# Shaping a minibinder's interface with Cmr5

The target was the CRISPR type III-B/RAMP module-associated protein Cmr5 from Nostocales, or possibly one domain of it.

Target sequence: MTNWEEQQKEFKIQKGIRDAEDDLVIAIEERLNNQKSYGKLEDSQYRNLMHVADTTGSIAVIKNFLRYQLGRDKKWGEGKESLAEKIIDDIDDKLKQKALEIIEKSGCNETEKIEKIKPVWLELTRRYLSYGSRHLKYLNPSKSTSPSKTN

Starting minibinder, 77 residues: NEEEGLSSEELLDRLFRYGQRIEELLAKIGNKRLRERFDRIADRWDNQGFPSKEQLREFVRQFREILEELEREAARQ

A model of the two together, with the target as the first chain:
């Protein structure tokens, strides 16, 4: 395979990841908008999930953070309809399928697909989670501003 | 020390696996003292910023010690 052909595959993959942005935003916002699925989840607790996702190369570790948190208290919800479980469902289904679609369109052979699916899936997962941080801030009570007014 | 030399990813993996098993065992065995000890440690994680690697090693060690005691108690039943 020529260097140019490899560069074209990588370009298509990166373009696919960028083009998925709206789908990722919609998916995580839909989960967070269902406020009955979770308790009093603070921005700092959500940021811990993002830090785990940035620290590990393993989607299993990201999912296990959510499973651990779900077992501890109700901030991430309770049971199979919880926010935590729905995020895991999106990772395992919606995000994995998007990664497969991106790789299918990239021109990779079967060996390259096996090697490239996980990095793409992880990148989509990281982006999906990051969009949730901004949306959760919007949904949570605003930071109180100082009582003093600016002119 | 079993946690020395582990990467942050390996420490996180252990921490969350231990935490899940601790929660499962506490639900079955009902040990109030270990529940309170575990909750104090886990609440520290929830209430501080993301831990440094050294802090992460300490969390993993503490979770492991609680898990080992719970597993010993489970084996007696």
């Amino acid at each position: 395979m020529t260097n140019w052909e490899e560069q074209q595959k990588e370009f298509k993959i990166q373009k696919g990841i960028r083009d998925a942005e709206d789908d990722l935003v919609i998916a995580i916002e839909e989960r967070l908008n269902n406020q009955k699925s979770y308790g009093k989840l603070e921005d700092s607790q959500y940021r811990n999930l993002m830090h785990v996702a940035d620290t590990t190369g393993s989607i299993a570790v990201i999912k296990n953070f959510l499973r651990y948190q779900l077992g501890r208290d109700k901030k991430w919800g309770e049971g199979k309809e919880s926010l935590a479980e729905k995020i895991i469902d999106d990772i395992d289904d919606k995000l994995k399928q998007k990664a497969l679609e991106i790789i299918e369109k990239s021109g990779c052979n079967e060996t390259e697909k096996i090697e490239k699916i996980k990095p793409v899936w992880l990148e989509l997962t990281r982006r999906y989670l990051s969009y949730g941080s901004r949306h959760l801030k919007y949904l949570n009570p605003s930071k109180s501003t100082s009582p003093s007014k600016t002119n | 020390n079993e946690e020395e030399g582990l990467s942050s990813e390996e420490l996180l993996d252990r921490l969350f696996r231990y935490g899940q098993r601790i929660e499962e065992l506490l639900a079955k065995i009902g040990n109030k003292r270990l529940r309170e000890r575990f909750d104090r440690i886990a609440d520290r994680w929830d209430n501080q910023g993301f831990p440094s690697k050294e802090q992460l090693r300490e969390f993993v060690r503490q979770f492991r010690e609680i898990l080992e005691e719970l597993e010993r108690e489970a084996a007696r039943q």

The site was mostly helical. It ran from target His51, Val52, Thr55 and the loop residue Thr56, across Val61, Asn64, Phe65 and Tyr68, to Gly71 and Arg72. The binder's first helix lay along this surface, while its second presented aspartates to target Arg72.

All structures and effects on binding described here were computed, not measured. Each design was made from the template, meaning the best design so far, and compared with it.

## The first helix and the central loop

Design 1 combined Arg17Gln and Gln20Thr in the first helix. Arg17 had only grazed target Asn64, whereas Gln20 had hydrogen-bonded to it and rested against target Arg67 and Tyr68. The swaps weakened predicted binding. Gln17 still grazed Asn64, but Thr20 lost the hydrogen bond and most of the packing, probably because threonine was too short.

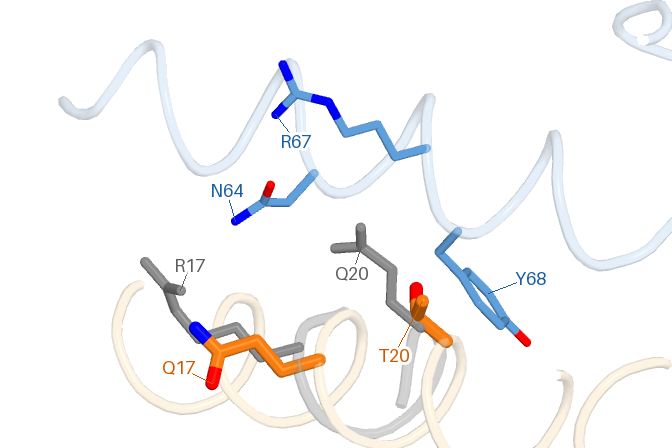
Gln20Thr and Arg17Gln near target Asn64, Arg67 and Tyr68, with old side chains gray, new ones orange and target residues blue. In every panel, a dashed line is a polar contact in that particular model; some don't hold up in repeat predictions, and the text doesn't count them.

Design 2 paired Asp46Ser with Phe50Met. Asp46, in the second helix, had formed a salt bridge with target Arg72, and the loop residue Phe50 had covered target His51 and Val52. Once swapped, the binder was predicted to grip about as tightly as the template, which was kept. Its pose differed, however, with Ser46 on target Lys12 and Met50 on target Trp4, so the tie said little about the original contacts.

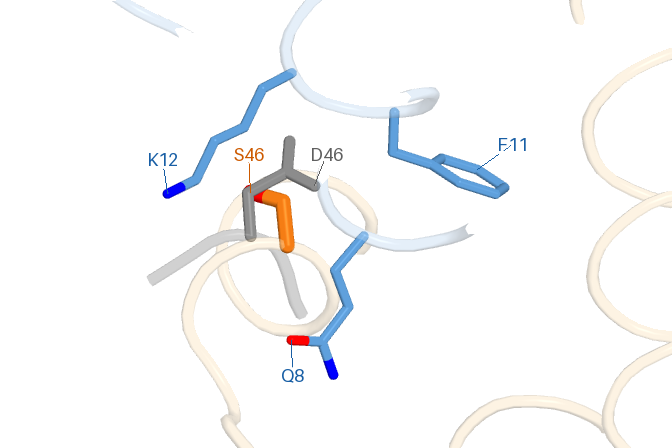
Asp46Ser near target Gln8, Phe11 and Lys12, with the old binder laid onto the new pose.

Design 3 carried Glu9Gln and Phe16Leu in the first helix. Glu9 had hydrogen-bonded to target Thr56, and Phe16 had nestled among target Val52, Val61, Asn64, Phe65 and Tyr68. In the predictions, this pair fell far below the template. No reliable binding arrangement emerged. Leucine may have underfilled that largely hydrophobic patch, though neither swap was tested alone.

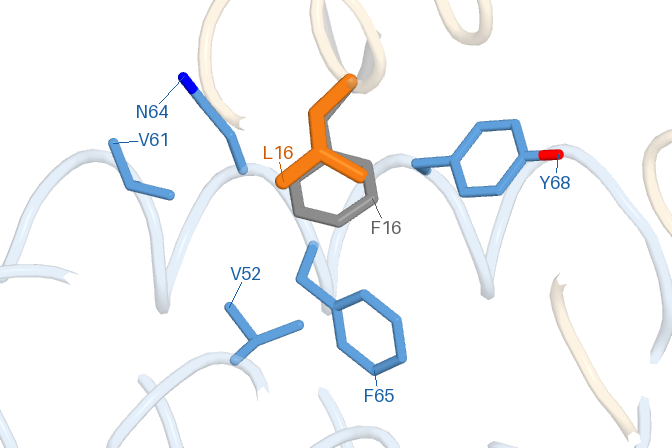
Phe16Leu among target Val52, Val61, Phe65 and Tyr68.

## Around target Gly71 and Arg72

Design 4 made the swap Glu23Arg, where the first helix's glutamate had lain against target Gly71 and Arg72. The modelled grip loosened. Arg23 touched only Gly71, and binder Asp39 lost its salt bridge to Arg72. A positive charge was plausibly unwelcome so near the target's arginine.

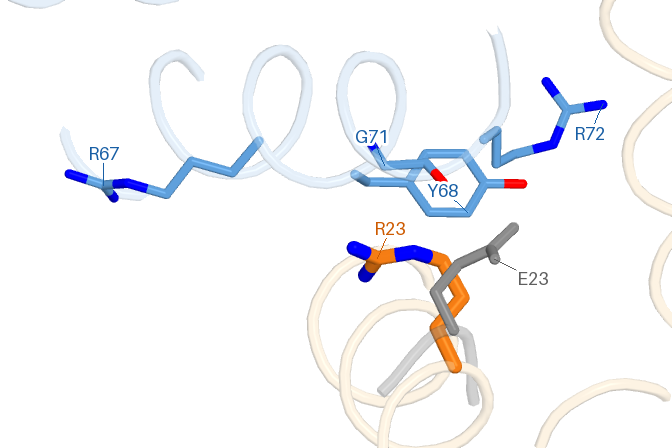
Glu23Arg beside target Arg67, Tyr68, Gly71 and Arg72.

Design 5 changed the same glutamate through Glu23Val and added Arg35Lys, at a second-helix position with no lasting target contact. Predicted binding improved, and this became the template. Val23 sat on target Gly71, Lys35 stayed free, and binder Phe38 gained contact with target Arg72, although the Asp39 bridge again disappeared. A small nonpolar group may have suited the surface at the glycine, but the swaps' effects could not be separated.

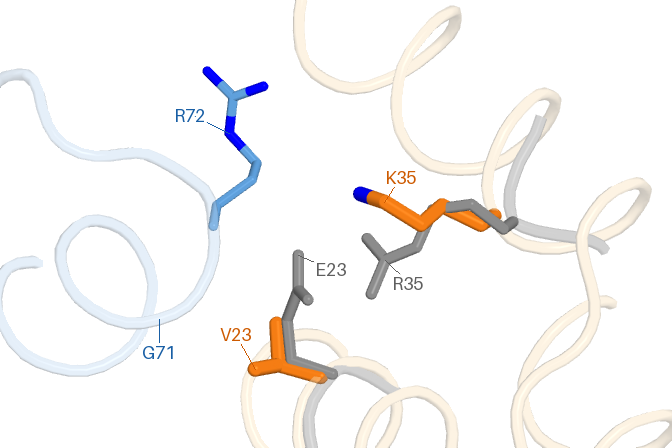
Glu23Val and Arg35Lys with target Gly71 and Arg72.

Design 6 joined Phe38Tyr and Asp46Asn in the second helix. Phe38 had leaned on target Tyr68 and Arg72, while Asp46 had bridged to Arg72 near the like-charged target Asp73. With both swaps made, the binder was expected to grip far more loosely than the template. It could not be placed with confidence, leaving the added hydroxyl and the lost charge both possible causes.

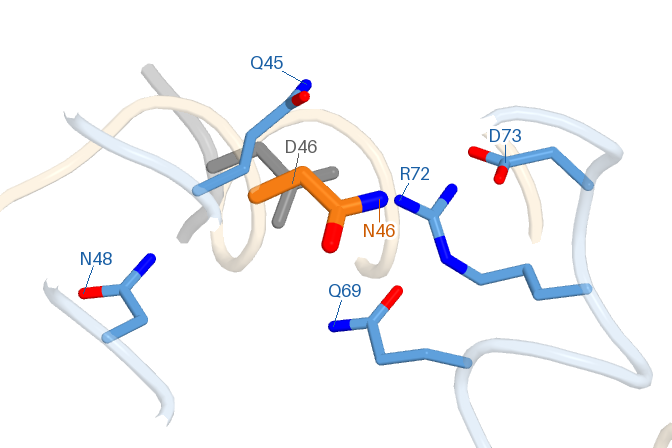
Asp46Asn laid onto the earlier pose, near target Asn48, Gln69, Arg72 and Asp73.

## The flanks and the hydrophobic patch

Design 7 introduced Glu9Ser. Glu9 had hydrogen-bonded to target Thr56 and the backbone of target Gly57. The variant outperformed the template in the predictions and replaced it. Ser9 kept the bond and packing with Thr56, and binder Leu12 now reached target Val52. The shorter side chain perhaps let the helix settle closer.

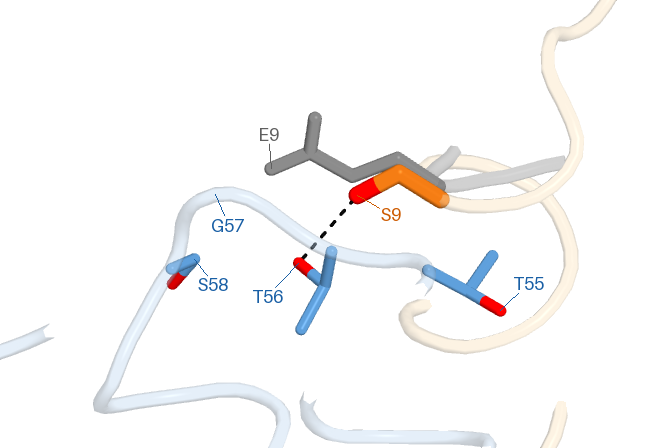
Glu9Ser beside target Thr55, Thr56, Gly57 and Ser58.

Design 8 tested Ala42Asp, where the second helix had set a methyl group against target Arg72. The computed grip slackened. Asp42 gained a salt bridge to Arg72 but also sat near target Asp73. Repulsion, or the cost of stripping water from a carboxylate, may have outweighed the new bridge.

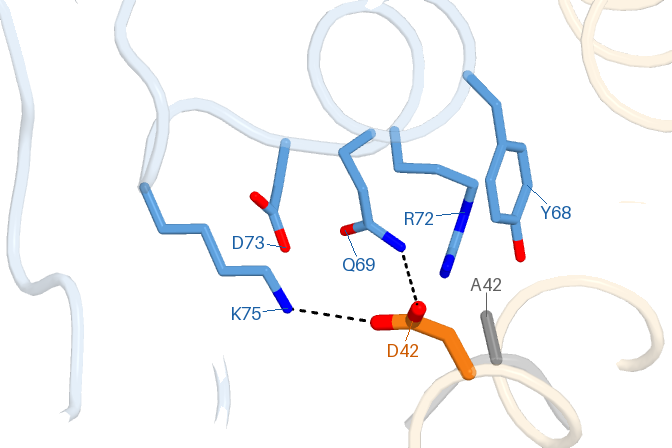
Ala42Asp near target Tyr68, Arg72 and Asp73.

Design 9 made Phe16Tyr, adding a hydroxyl to the ring surrounded by target Val52, Val61, Asn64, Phe65 and Tyr68. The swap weakened predicted binding. Tyr16 kept those neighbours, while binder Asp39 bridged to target Arg72 and binder Asp46 hydrogen-bonded to target Gln69. These contacts did not explain the loss, though burying an unpaired hydroxyl could have been costly.

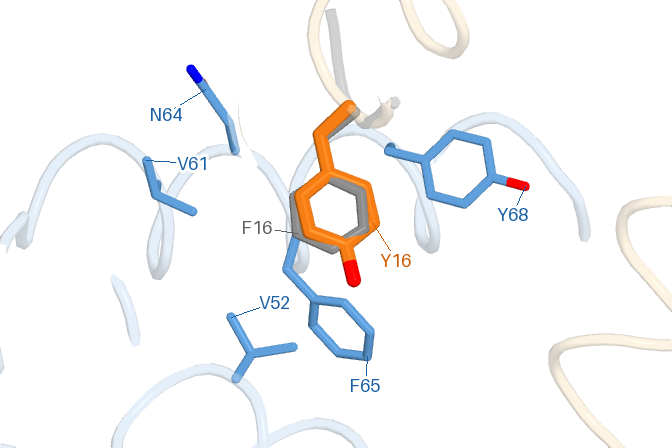
Phe16Tyr among target Val52, Val61, Asn64, Phe65 and Tyr68.

Design 10 combined Phe16Leu, in that same patch, with Asp46Glu, at a salt bridge to target Arg72. Once changed, the binder was predicted to hold far more loosely than the template. Leu16 reached only target Phe65 and Tyr68, and binder Ser9 and Gln20 also lost contacts. Glu46 kept the bridge and added hydrogen bonds to target Asn48, Tyr68 and Gln69. Poorer seating of the first helix seemed the likelier cause, although neither swap was isolated.

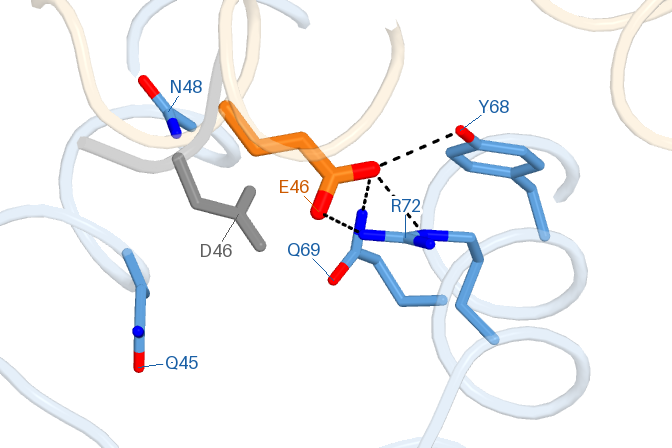
Asp46Glu near target Asn48, Tyr68, Gln69 and Arg72.

Design 11 placed Asp39Trp in the second helix, where the aspartate had only brushed target Arg72. It underperformed the template in the modelling. Trp39 lay against target Arg72 and Asp73, but this charged surface probably repaid a bulky ring poorly.

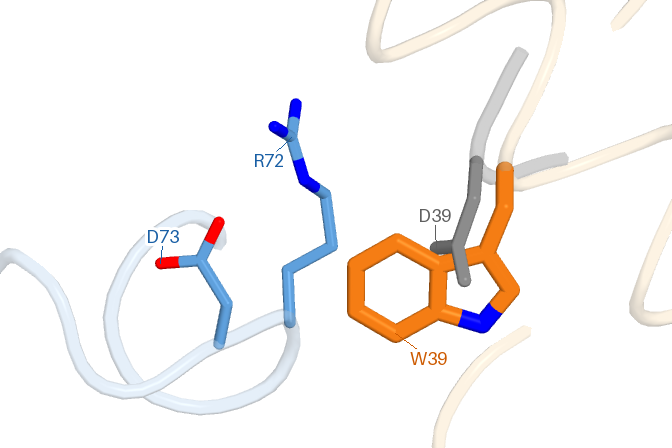
Asp39Trp beside target Arg72 and Asp73.

## From target His51 to Arg72

Design 12 paired Val23Ser with Phe50Ser. Val23 had touched target Gly71, and Phe50 had covered target His51 and Val52. The predicted grip neither tightened nor loosened, and the template stayed. Ser23 hydrogen-bonded to the Gly71 backbone and Ser50 to His51, while binder Trp45 settled against target Val52 and Phe65. These gains may have offset the missing ring.

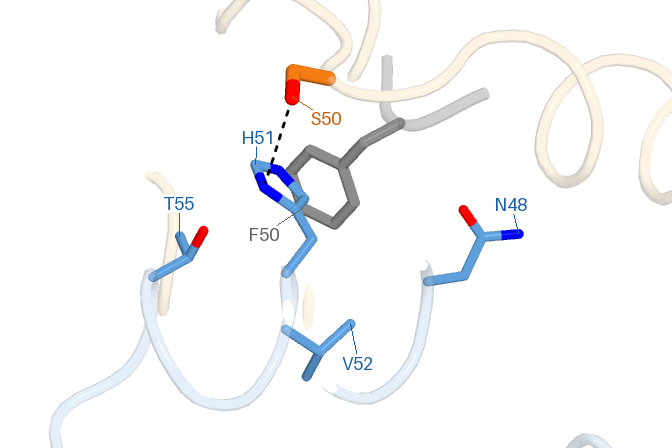
Phe50Ser near target Asn48, His51, Val52 and Thr55.

Design 13 carried Asp46Leu and Phe50His, altering a salt bridge to target Arg72 and the ring over target His51 and Val52. The swaps greatly weakened predicted binding. No dependable pose remained to explain why, though exchanging a charged partner of Arg72 for a hydrocarbon was a plausible contributor.

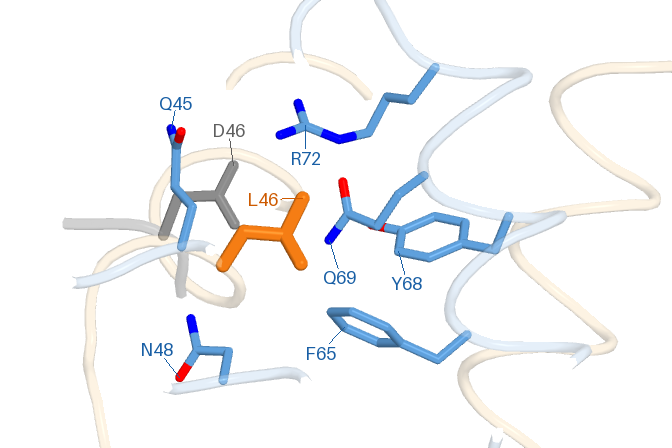
Asp46Leu laid onto the earlier pose, near target Asn48, Tyr68, Gln69 and Arg72.

Design 14 joined Phe38Leu and Asp43Thr in the second helix. Phe38 had rested on target Tyr68 and Arg72, and Asp43 had bridged to Arg72. After these swaps, the binder was expected to grip about as tightly as the template, which was retained. Leu38 kept both neighbours, but Thr43 disengaged, and the first helix lost contacts with target Thr56 and Val61. New contacts from binder Val23 and Lys35 around Arg72 possibly compensated.

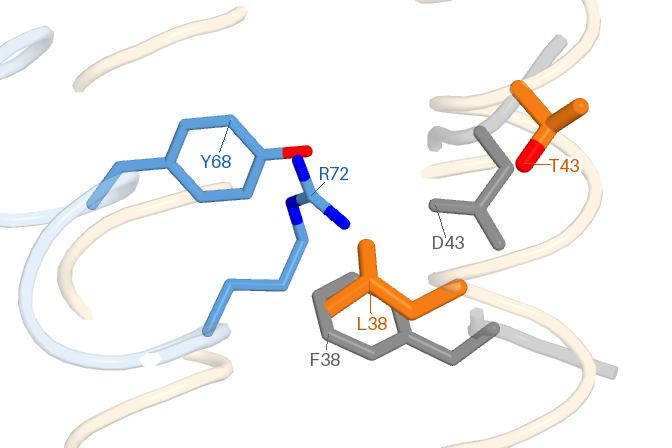
Phe38Leu and Asp43Thr with target Tyr68 and Arg72.

Design 15 made Leu12Tyr in the first helix, where leucine had touched target Val52 and Thr55. It matched the template in the predictions and was not adopted. Tyr12 kept those contacts and hydrogen-bonded to target His51, while binder Trp45 replaced binder Phe50 against Val52. The packing seemed to have been redistributed without net gain.

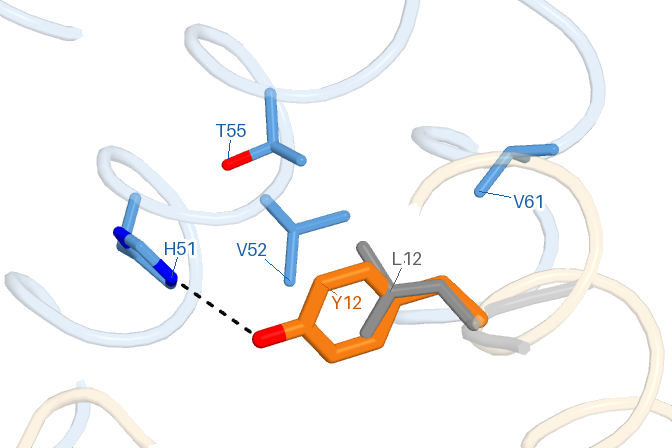
Leu12Tyr near target His51, Val52, Thr55 and Val61.

## Around target Tyr68

Design 16 combined Phe50Asp with Phe63Met. Phe50 had lain over target His51 and Val52, and Phe63 had reached from the third helix to target Tyr68. The modelled grip loosened sharply. No trustworthy complex emerged, so a penalty for placing charge beside Val52 remained only a guess.

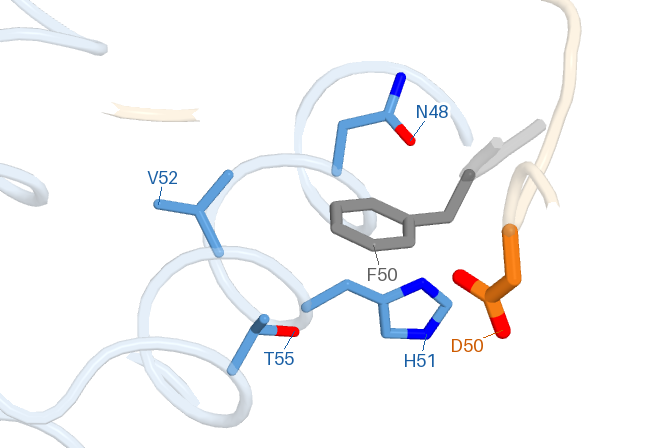
Phe50Asp laid onto the earlier pose, near target His51, Val52 and Thr55.

Design 17 paired Gln20Ile with Phe38His. Gln20 had hydrogen-bonded to target Asn64 and touched target Arg67 and Tyr68, while Phe38 had met target Tyr68 and Arg72. The swaps improved predicted binding and entered the template. Ile20 kept its neighbours without the hydrogen bond, and His38 kept its own while hydrogen-bonding to Tyr68. Binder Val23 gained contact with that tyrosine as binder Phe16 lost it. Together, nonpolar packing and a polar partner probably suited the tyrosine's mixed character.

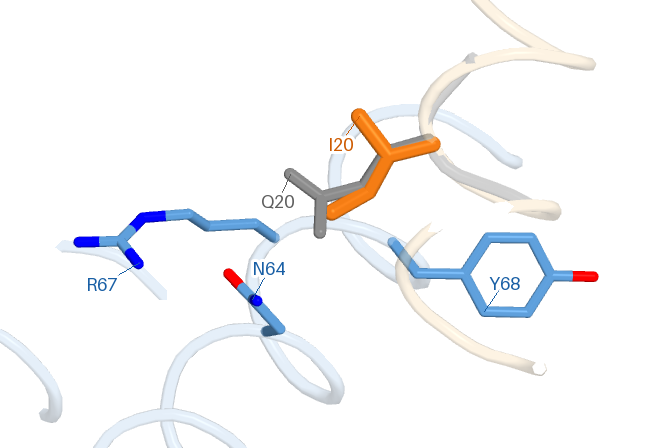
Gln20Ile beside target Asn64, Arg67 and Tyr68.

Design 18 carried Ile20Gln and Val23Met. Ile20 had lain against target Asn64, Arg67 and Tyr68, and Val23 against target Tyr68 and Gly71. Once swapped, the binder was predicted to grip more loosely than the template. Gln20 regained its bond to Asn64, and Met23 extended to target Arg72. Longer, flexible side chains may have cost more to hold in place than these contacts returned.

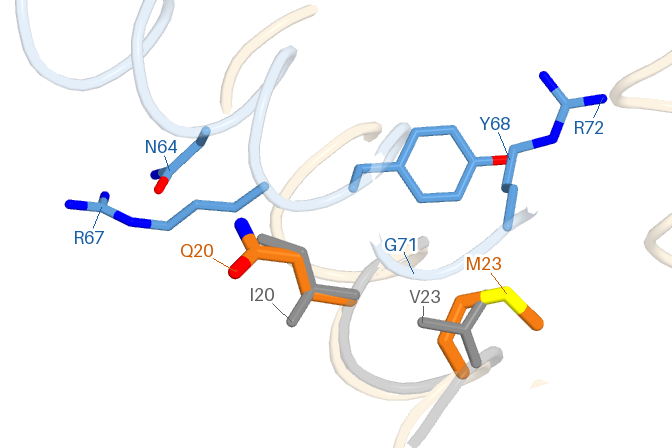
Ile20Gln and Val23Met near target Asn64, Tyr68, Gly71 and Arg72.

Design 19 tested Phe63Leu, where the ring had rested on target Tyr68. Its computed standing was level with the template, which stayed. Leu63 scarcely reached the tyrosine, suggesting that this contact contributed little.

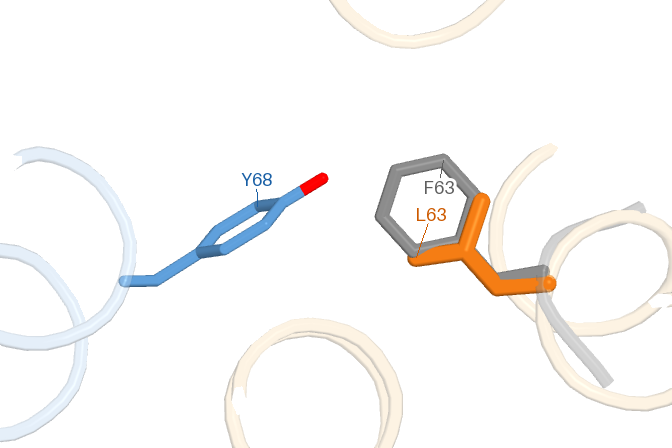
Phe63Leu beside target Tyr68.

## The interface as a whole

The best overall was design 17, which carried Glu9Ser, Gln20Ile, Glu23Val, Arg35Lys and Phe38His. It was predicted to bind far better than the starting design, through a confidently modelled interface.

Final sequence: NEEEGLSSSELLDRLFRYGIRIVELLAKIGNKRLKERHDRIADRWDNQGFPSKEQLREFVRQFREILEELEREAARQ

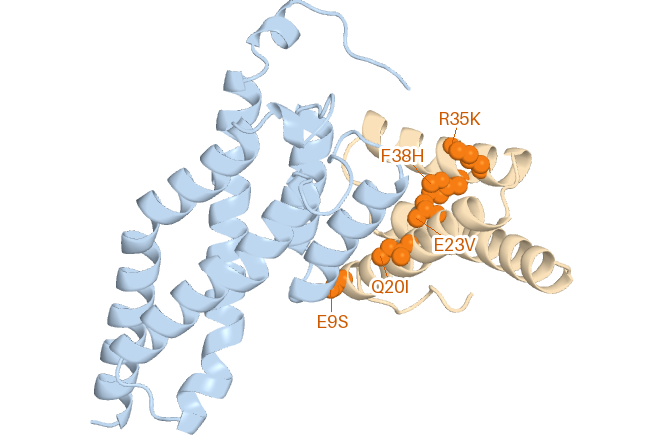
The final complex, with the target pale blue, the binder pale orange and side chains that differ from the start as orange spheres.

Along the binder's first helix, the predictions favored phenylalanine at position 16, set against target Val52, Val61 and Phe65. Tyrosine there fared worse, and both designs containing leucine fared far worse. They also favored a small hydrogen-bonding residue at 9 and, on the evidence of paired swaps, branched nonpolar residues at 20 and 23.

In the second helix, the preferred arrangement had His38 bonded to target Tyr68, a small Ala42, and Asp43 and Asp46 facing target Arg72. Asp46 looked the harder of the two to replace, since every design that changed it either fell sharply or shifted pose, though always alongside another swap. Binder positions 12 and 63 were more forgiving, and position 50 accepted serine in one pairing.

The predictions argued against positive charge at binder position 23, negative charge at 42 and a bulky ring at 39. Extra hydrogen bonds and salt bridges often brought no predicted gain, and side chains whose size and charge suited their surroundings appeared to matter more.